# Antibody Fv variants against a cyanobacterial MgtE intracellular domain-containing protein

Target, a magnesium transporter MgtE intracellular domain-containing protein from Cyanophyceae: MSPYEENILTFVYILQTQPELLTAQDRTDVLELLATLPDDVEEISNAIALWYETRPQILDAILNMPIEDLDSLRAAGGRSTPITGAESKEMIENSVTQSRDSKKSDSSSSSTKKE

Starting Fv, with heavy (HC) and light (LC) chains each numbered sequentially: VH: DVQLQESGPSLVKPSQTLSLTCSVTGDSSTNDFWSWIRKFPGNRLEYMGYVFADGSAVYNPSLKSRISITRDTSKNQYYLDLNSVTTEDTATYYCANMPPDYWGQGTLVTVSA VL: DIVLTQSPATLSVTPGNSVSLSCRASQSIYFGRHWYQQKSHESPRLLIKFISLSFSGIPSRFSGSGSGTDFTLSINSVETEDFGMYFCQQSRRYPYTFGGGTKLEIK

Computed backbone of the complex, before any changes:
């Protein structure tokens, strides 16, 4: 598993387990950031890290993540199939939109996109 | 741009409290974390702890019973207090942002009788 | 705490030659690894952030790479101003920890 994949999985874990750390503006910022990025795991990983390192509460949660949670995350990410850039974006987007503040779903008009 | 400068005594006696000030100039409105790092003789670096905008702090467990990092937002200053020092606390002390991308110039503190 | 082990402890090089410095983490945390240079009587200077991302203003002869628990700082065509101490550092888990350093010196 790459270090960039590890960082993305850790960020997703914090988004899922501590959604209260993000404000509504933080959620908007993350979605806008992802929209500017290519489907490249390294670029996504670096961009989210540069974003969260200026947000003390989120950074603190990542830095203090318990070792056993990291081991669980490591075991899941230690599979032989690497996460793609597109999958990385989808995981982050889903975690942001499924948090306690789910207001972004109101404006979705097209649920029929596929292919 | 952010500029950091350490100030305080260069000599402290054993059992006393080492007190240092970090003065921060220039502004980054998103930079609310400031930390202290020290370098021992022999080039070993130790991360001591940091303070949040709300005044809460997180410390290296090796120092937890002796260290206090605080702030004065009206002066844009951050403080290190290290109690009950011994000669093993002799080091160059740096303040820095978190994670430490920018460092002050450092101040050598010698603990000697 | 996460222990970072740097090797070699001292590296002697003739200017113009290329070198690699190694850092190994004691645990499975790979991201949030950085390289600093510290010359005599100066503060540390950030060279590489996040394994391979060059910090602003750093000469292109410095590059970083890594996988797993290991990461490397490479200096292509060492210049005389490059001599000094090099430290790796992890910012993935609290407390932050530093490697013991590699001294780069003239051969």
């Amino acid at each position: 598993m790459s270090p960039y994949e590890e960082n993305i999985l850790t960020f997703v874990y914090i988004l899922q387990t501590q959604p209260e750390l993000l404000t509504a503006q933080d959620r908007t910022d993350v979605l806008e950031l992802l929209a500017t990025l290519p489907d490249d795991v390294e670029e996504i990983s670096n961009a989210i890290a540069l974003w969260y390192e200026t947000r003390p509460q989120i950074l603190d949660a990542i830095l203090n993540m318990p070792i056993e949670d990291l081991d669980s995350l490591r075991a899941a990410g230690g599979r032989s199939t690497p996460i793609t850039g597109a999958e990385s974006k989808e995981m982050i987007e889903n975690s942001v939109t499924q948090s306690r503040d789910s207001k972004k779903s109101d404006s979705s008009s097209s649920s029929t996109k596929k292919e | 741009d952010v500029q950091l400068q350490e100030s305080g005594p260069s000599l402290v006696k054993p059992s006393q409290t080492l007190s240092l000030t970090c003065s921060v100039t220039g502004d980054s409105s998103t930079n609310d974390f400031w930390s202290w790092i020290r370098k021992f003789p022999g080039n070993r670096l130790e991360y001591m702890g940091y303070v949040f905008a709300d005044g809460s702090a997180v410390y290296n467990p090796s120092l937890k019973s002796r260290i206090s990092i605080t702030r004065d937002t009206s002066k844009n200053q951050y403080y290190l207090d290290l109690n009950s020092v011994t000669t093993e606390d002799t080091a160059t002390y740096y303040c820095a942002n978190m994670p430490p991308d920018y460092w002050g110039q450092g101040t050598l503190v010698t603990v000697s009788a | 705490d996460i222990v970072l082990t740097q090797s070699p402890a001292t590296l002697s090089v003739t200017p113009g030659n290329s070198v690699s410095l190694s850092c190994r983490a004691s645990q499975s945390i790979y991201f949030g690894r950085h390289w600093y240079q510290q010359k005599s009587h100066e503060s540390p200077r950030l060279l590489i952030k996040f394994i391979s991302l060059s910090f602003s203003g750093i000469p292109s002869r410095f590059s970083g790479s890594g996988s797993g628990t290991d990461f490397t700082l490479s200096i292509n065509s060492v210049e005389t101003e490059d001599f000094g101490m090099y430290f790796c550092q992890q910012s993935r888990r609290y407390p932050y920890t530093f490697g013991g350093g590699t001294k780069l010196e003239i051969k």

All structures and binding changes here were computed by a model, and none was measured.

## CDR-L3, CDR-H2 and CDR-L1

LC Y94N gave a predicted gain and became the working design. In CDR-L3, the tyrosine had rested against target Leu63 and Asn64, whereas asparagine only grazed Leu63. Contacts shifted elsewhere too, but none clearly explained the improvement.

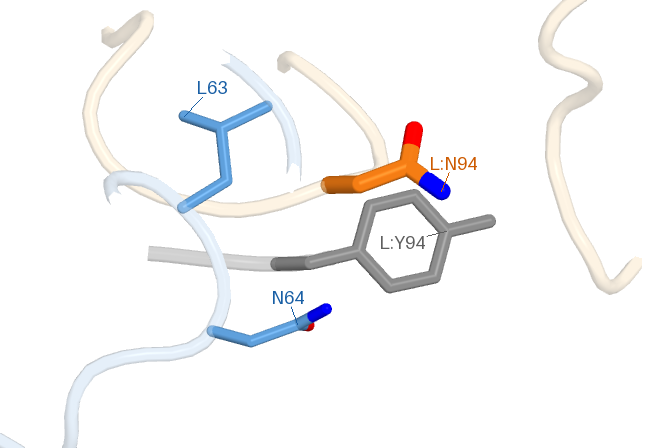
LC Y94N beside target Leu63 and Asn64, with the old side chain gray, the new one orange and target residues blue. Throughout, dashed lines are the polar contacts of just the one model drawn; a bond that most other predictions lack is treated as absent in the text.

HC F52N ranked far lower and was dropped. The CDR-H2 phenylalanine had covered target Thr54 and Pro56, while asparagine hardly reached Pro56. A short polar group was probably a poor substitute for nonpolar surface next to the proline ring.

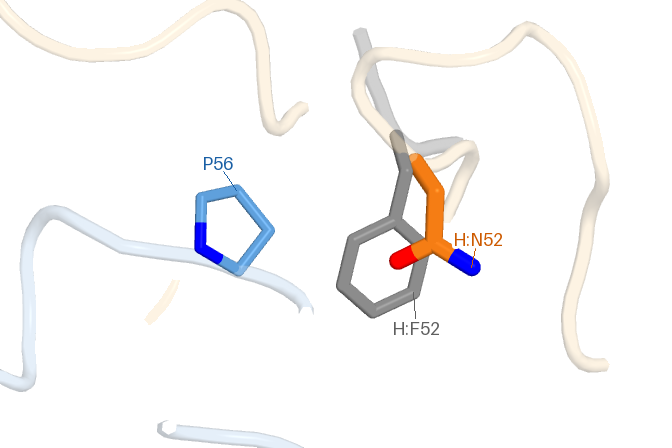
HC F52N near target Pro56, with the old binder overlaid on the new pose.

Together, HC F52M, LC Y30A, LC F31I and LC L53I raised predicted affinity, and all were carried forward. HC Met52 lay against target Asp60 instead of Thr54 and Pro56. In CDR-L1, LC Ala30 kept target Glu6 but released Pro3, while LC Ile31 kept Pro3, Tyr4 and Asn7 but released Ser45 and Ala49. In CDR-L2, LC Ile53 settled against target Asn46 and Leu50, where leucine had only brushed Asn46. No single mutation could be credited.

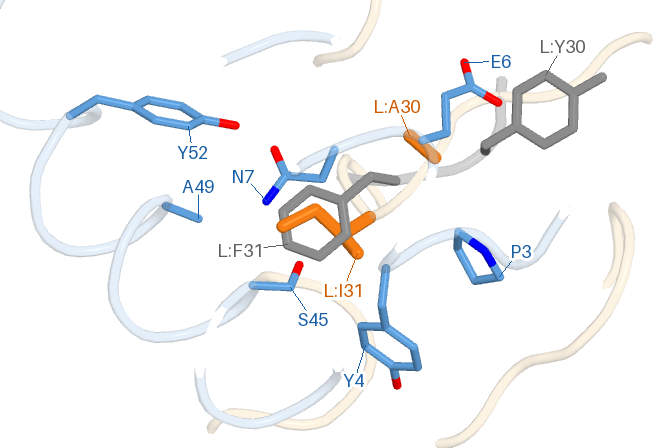
LC F31I and Y30A with target Pro3, Tyr4, Glu6, Asn7, Ser45, Ala49 and Tyr52.

## The heavy chain and the helix around target Asp60

HC M98L brought a large predicted loss. The CDR-H3 methionine had lightly touched target Glu53, Leu59 and Leu63; leucine grazed only Leu59, and HC Tyr50 lost its hydrogen bond to target Asn64 and its packing against Asp60 and Leu63. Branching may have disturbed a space better suited to flexible methionine, which stayed.

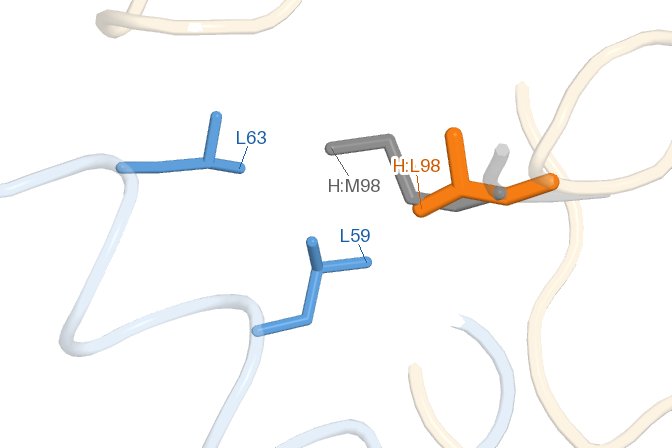
HC M98L with target Leu59 and Leu63.

HC N31S left predicted affinity essentially unchanged and was not adopted. The CDR-H1 asparagine had merely skimmed target Pro56 and serine made no lasting contact, suggesting a peripheral position.

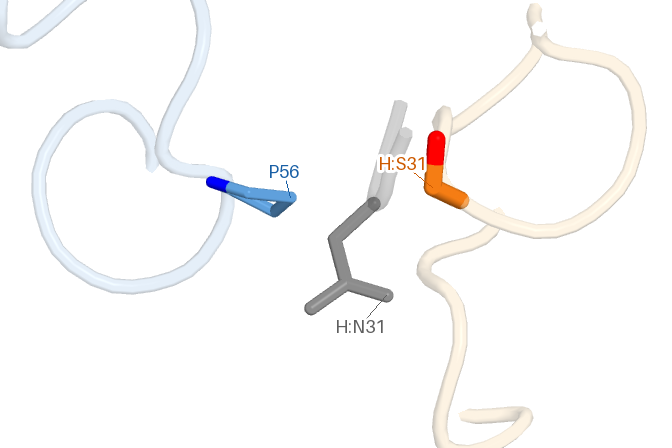
HC N31S near target Pro56.

The variant combining HC N31F, HC Y50F, LC F50P and LC R92G was computed to be strongly unfavorable and was discarded. The Fv adopted a different pose. HC position 50 lost its hydrogen bonds to target Asp60 and Asn64, and LC position 50 left target Ala49, Leu50 and Glu53 for Gln98. LC position 92 traded its bonds to target Glu6 and Thr10 for a faint contact with Glu90, while HC Phe31 found no steady partner. The blame could not be apportioned.

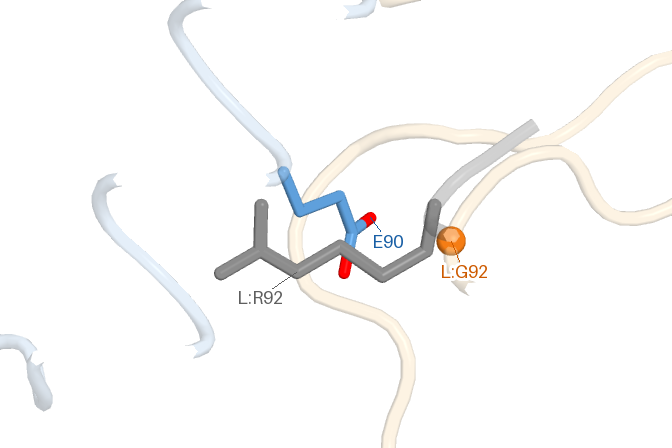
LC R92G near target Glu90, with the old binder overlaid on the new pose.

HC V58Y ranked higher and joined the working design. In CDR-H2, valine had brushed target Asp60 and Asn64, and tyrosine brushed only Asn64, so the benefit was probably indirect. HC Asp54 gained a hydrogen bond to target Gln57, and LC Asn94 took over from HC Tyr50 in contacting target Leu63 and hydrogen bonding to Asn64.

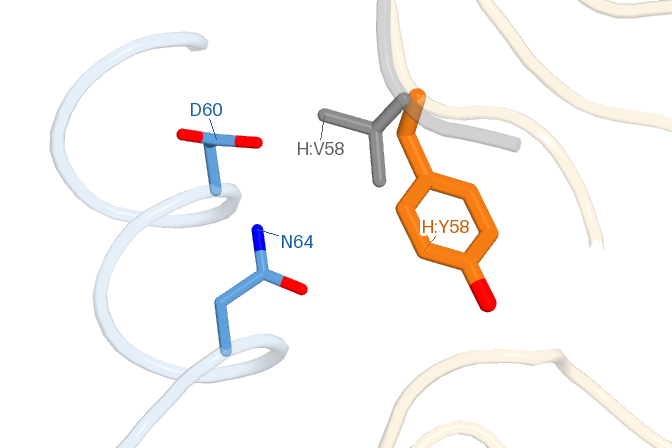
HC V58Y with target Asp60 and Asn64.

Predicted affinity was lower with HC Y50F alone, so tyrosine stayed. Removing the hydroxyl from this CDR-H2 residue ended both its hydrogen bond and its packing with target Asp60, and the HC Asp54 bond to target Gln57 also went. The carboxylate seemed to need a donor that phenylalanine could not supply.

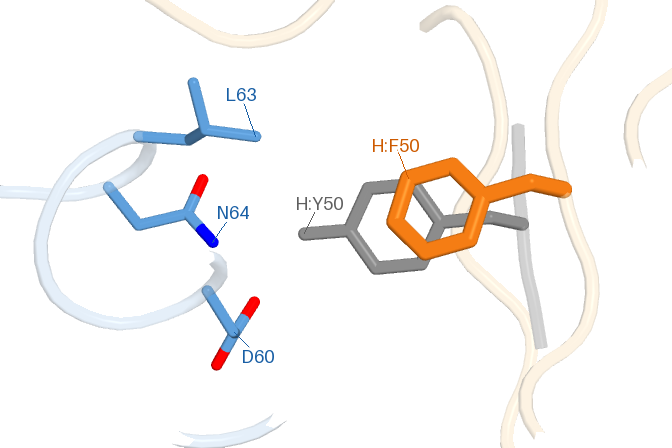
HC Y50F with target Asp60, Leu63 and Asn64.

## Target Glu53 to Asn64

HC P99K was computed to be highly unfavorable and was set aside. The CDR-H3 proline had rested against target Glu53, and lysine formed a salt bridge with it. However, HC contacts with target Pro56, Gln57 and Asp60 were lost. Proline's hold on the loop's shape may have mattered more than the added charge pair.

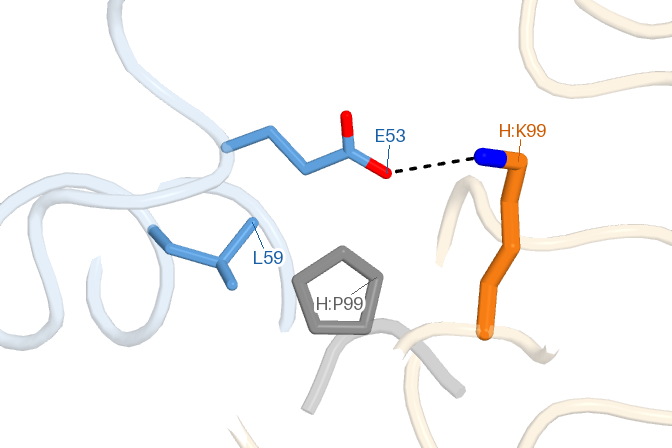
HC P99K with target Glu53 and Leu59.

HC D32L ranked about level with the working design and was not kept. Leucine reached from CDR-H1 to target Thr54 and Pro56, where aspartate had made no stable contact, yet the extra packing brought no predicted benefit.

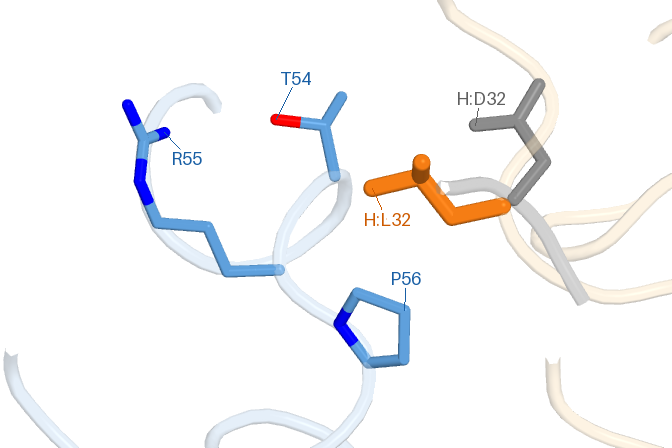
HC D32L with target Thr54, Arg55 and Pro56.

LC N94G produced a predicted loss, so asparagine remained. Glycine preserved the backbone hydrogen bond with target Leu63 but gave up the packing there and the hydrogen bond to Asn64. The side chain therefore appeared to contribute in its own right.

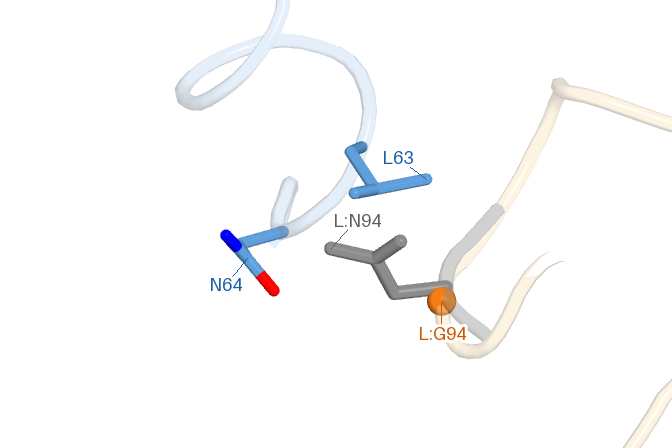
LC N94G with target Leu63 and Asn64.

With HC Y50S, predicted affinity was far lower, and the variant was rejected. Serine offered a hydroxyl but was presumably too short to reach target Asp60, and the HC Met52 and HC Asp54 contacts with Asp60 and Gln57 also lapsed. Alongside the milder phenylalanine result, this suggested that both ring and hydroxyl counted.

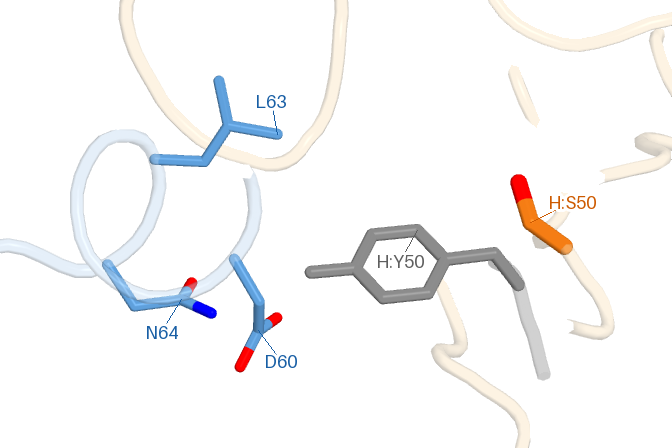
HC Y50S with target Asp60, Leu63 and Asn64.

## The light chain face

LC I31Y ranked much lower and was not retained. Tyrosine kept isoleucine's contacts with target Pro3, Tyr4 and Asn7, reached Ala49, and hydrogen bonded to Asn46 and the Ser45 backbone. Meanwhile, LC Ser28 lost its bond to target Glu6, and HC Tyr50 its packing against target Asp60. Fitting the larger polar ring may have cost more than its new bonds returned.

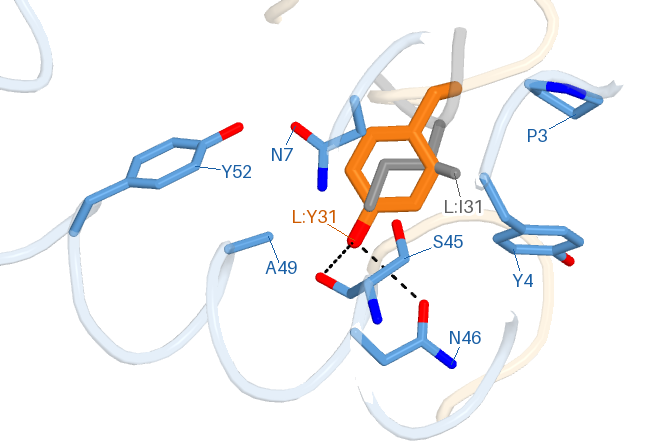
LC I31Y with target Pro3, Tyr4, Asn7, Ser45, Asn46, Ala49 and Tyr52.

A large predicted loss followed LC I51E, which was abandoned. The CDR-L2 isoleucine had nestled against target Pro3 and Tyr4; with glutamate, the complex could not be modelled reliably. A charge was plausibly unwelcome on this nonpolar patch of an acidic target.

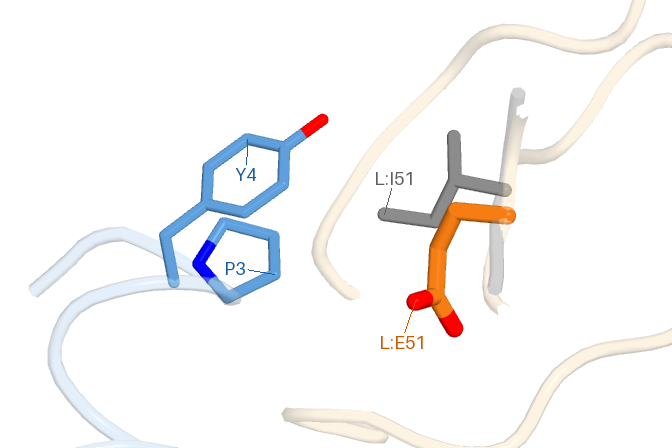
LC I51E near target Pro3 and Tyr4, with the variant overlaid on the earlier design's pose.

LC F50M was computed to be unfavorable, so phenylalanine was kept in CDR-L2. Methionine still met target Ala49 and Leu50 but no longer Glu53. The broad ring probably covered this helix face better.

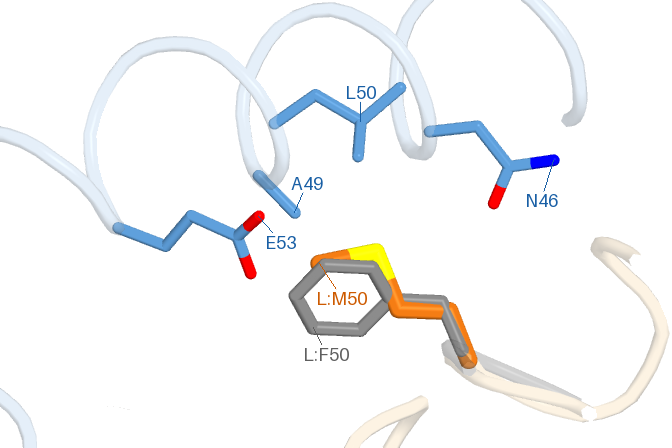
LC F50M with target Asn46, Ala49, Leu50 and Glu53.

LC N94F ranked lower and was not adopted. As with glycine, the backbone bond to target Leu63 survived, while the packing there and the hydrogen bond to Asn64 disappeared. Since tyrosine had also fared worse than asparagine, a compact polar side chain seemed the best fit.

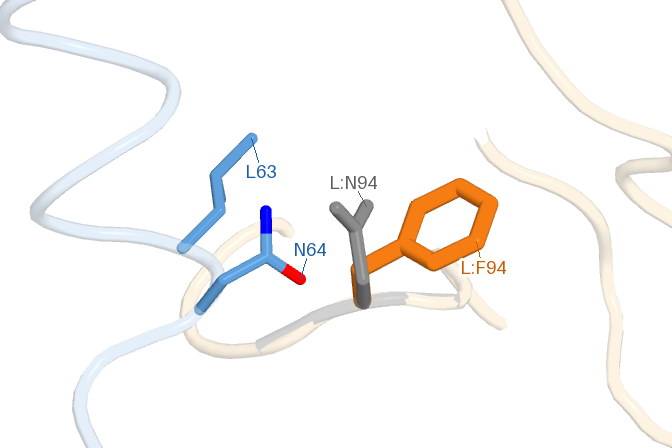
LC N94F with target Leu63 and Asn64.

LC R92M sharply lowered predicted affinity and was dropped. The CDR-L3 arginine had formed a salt bridge with target Glu6 and a hydrogen bond to Thr10, despite sitting near the like-charged target Arg74. Neutral methionine only skimmed target Ile62 and Leu63, and the pose shifted, suggesting that arginine had anchored the Fv.

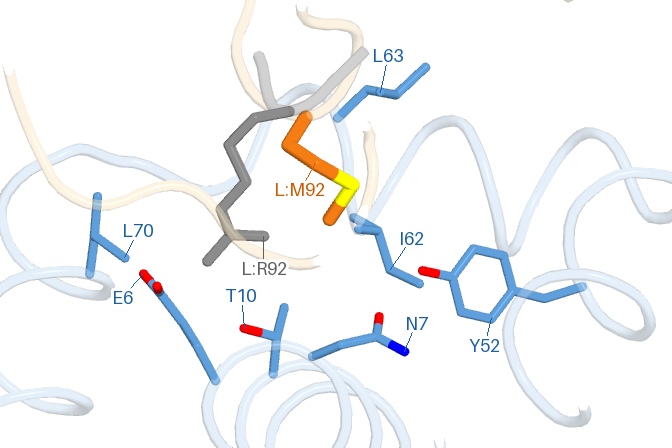
LC R92M with target Glu6, Asn7, Thr10, Tyr52, Ile62, Leu63 and Leu70.

## The assembled interface

The best design carried HC F52M and V58Y with LC Y30A, F31I, L53I and Y94N. It ranked far higher than the start, and its predicted interface was confident.

Final Fv: VH: DVQLQESGPSLVKPSQTLSLTCSVTGDSSTNDFWSWIRKFPGNRLEYMGYVMADGSAYYNPSLKSRISITRDTSKNQYYLDLNSVTTEDTATYYCANMPPDYWGQGTLVTVSA VL: DIVLTQSPATLSVTPGNSVSLSCRASQSIAIGRHWYQQKSHESPRLLIKFISISFSGIPSRFSGSGSGTDFTLSINSVETEDFGMYFCQQSRRNPYTFGGGTKLEIK

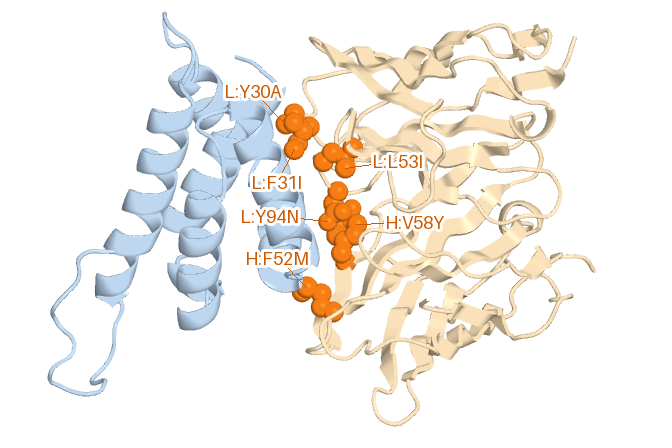
The whole final complex, with the target pale blue, the binder pale orange and side chains that differ from the start as orange spheres.

The predictions favored polar anchors from both chains: LC Arg92 for target Glu6 and Thr10, HC Tyr50 for target Asp60, and LC Asn94 for target Leu63 and Asn64. They also favored nonpolar cover, with LC Ile31 and Ile51 on target Pro3 and Tyr4, aromatic LC Phe50 across target Ala49, Leu50 and Glu53, and a sizeable hydrophobic residue at HC 52 near target Pro56. HC Met98, Pro99 and Tyr58 were preferred, probably for supporting neighboring contacts, while HC 31 and 32 tolerated the single changes tried.

The computed results argued against an acid at LC 51, tyrosine at LC 31, glycine or an aromatic at LC 94, and a short polar residue at HC 50 or 52. They also warned against removing the charge at LC 92, or adding a salt bridge or hydrogen bond at the expense of existing packing.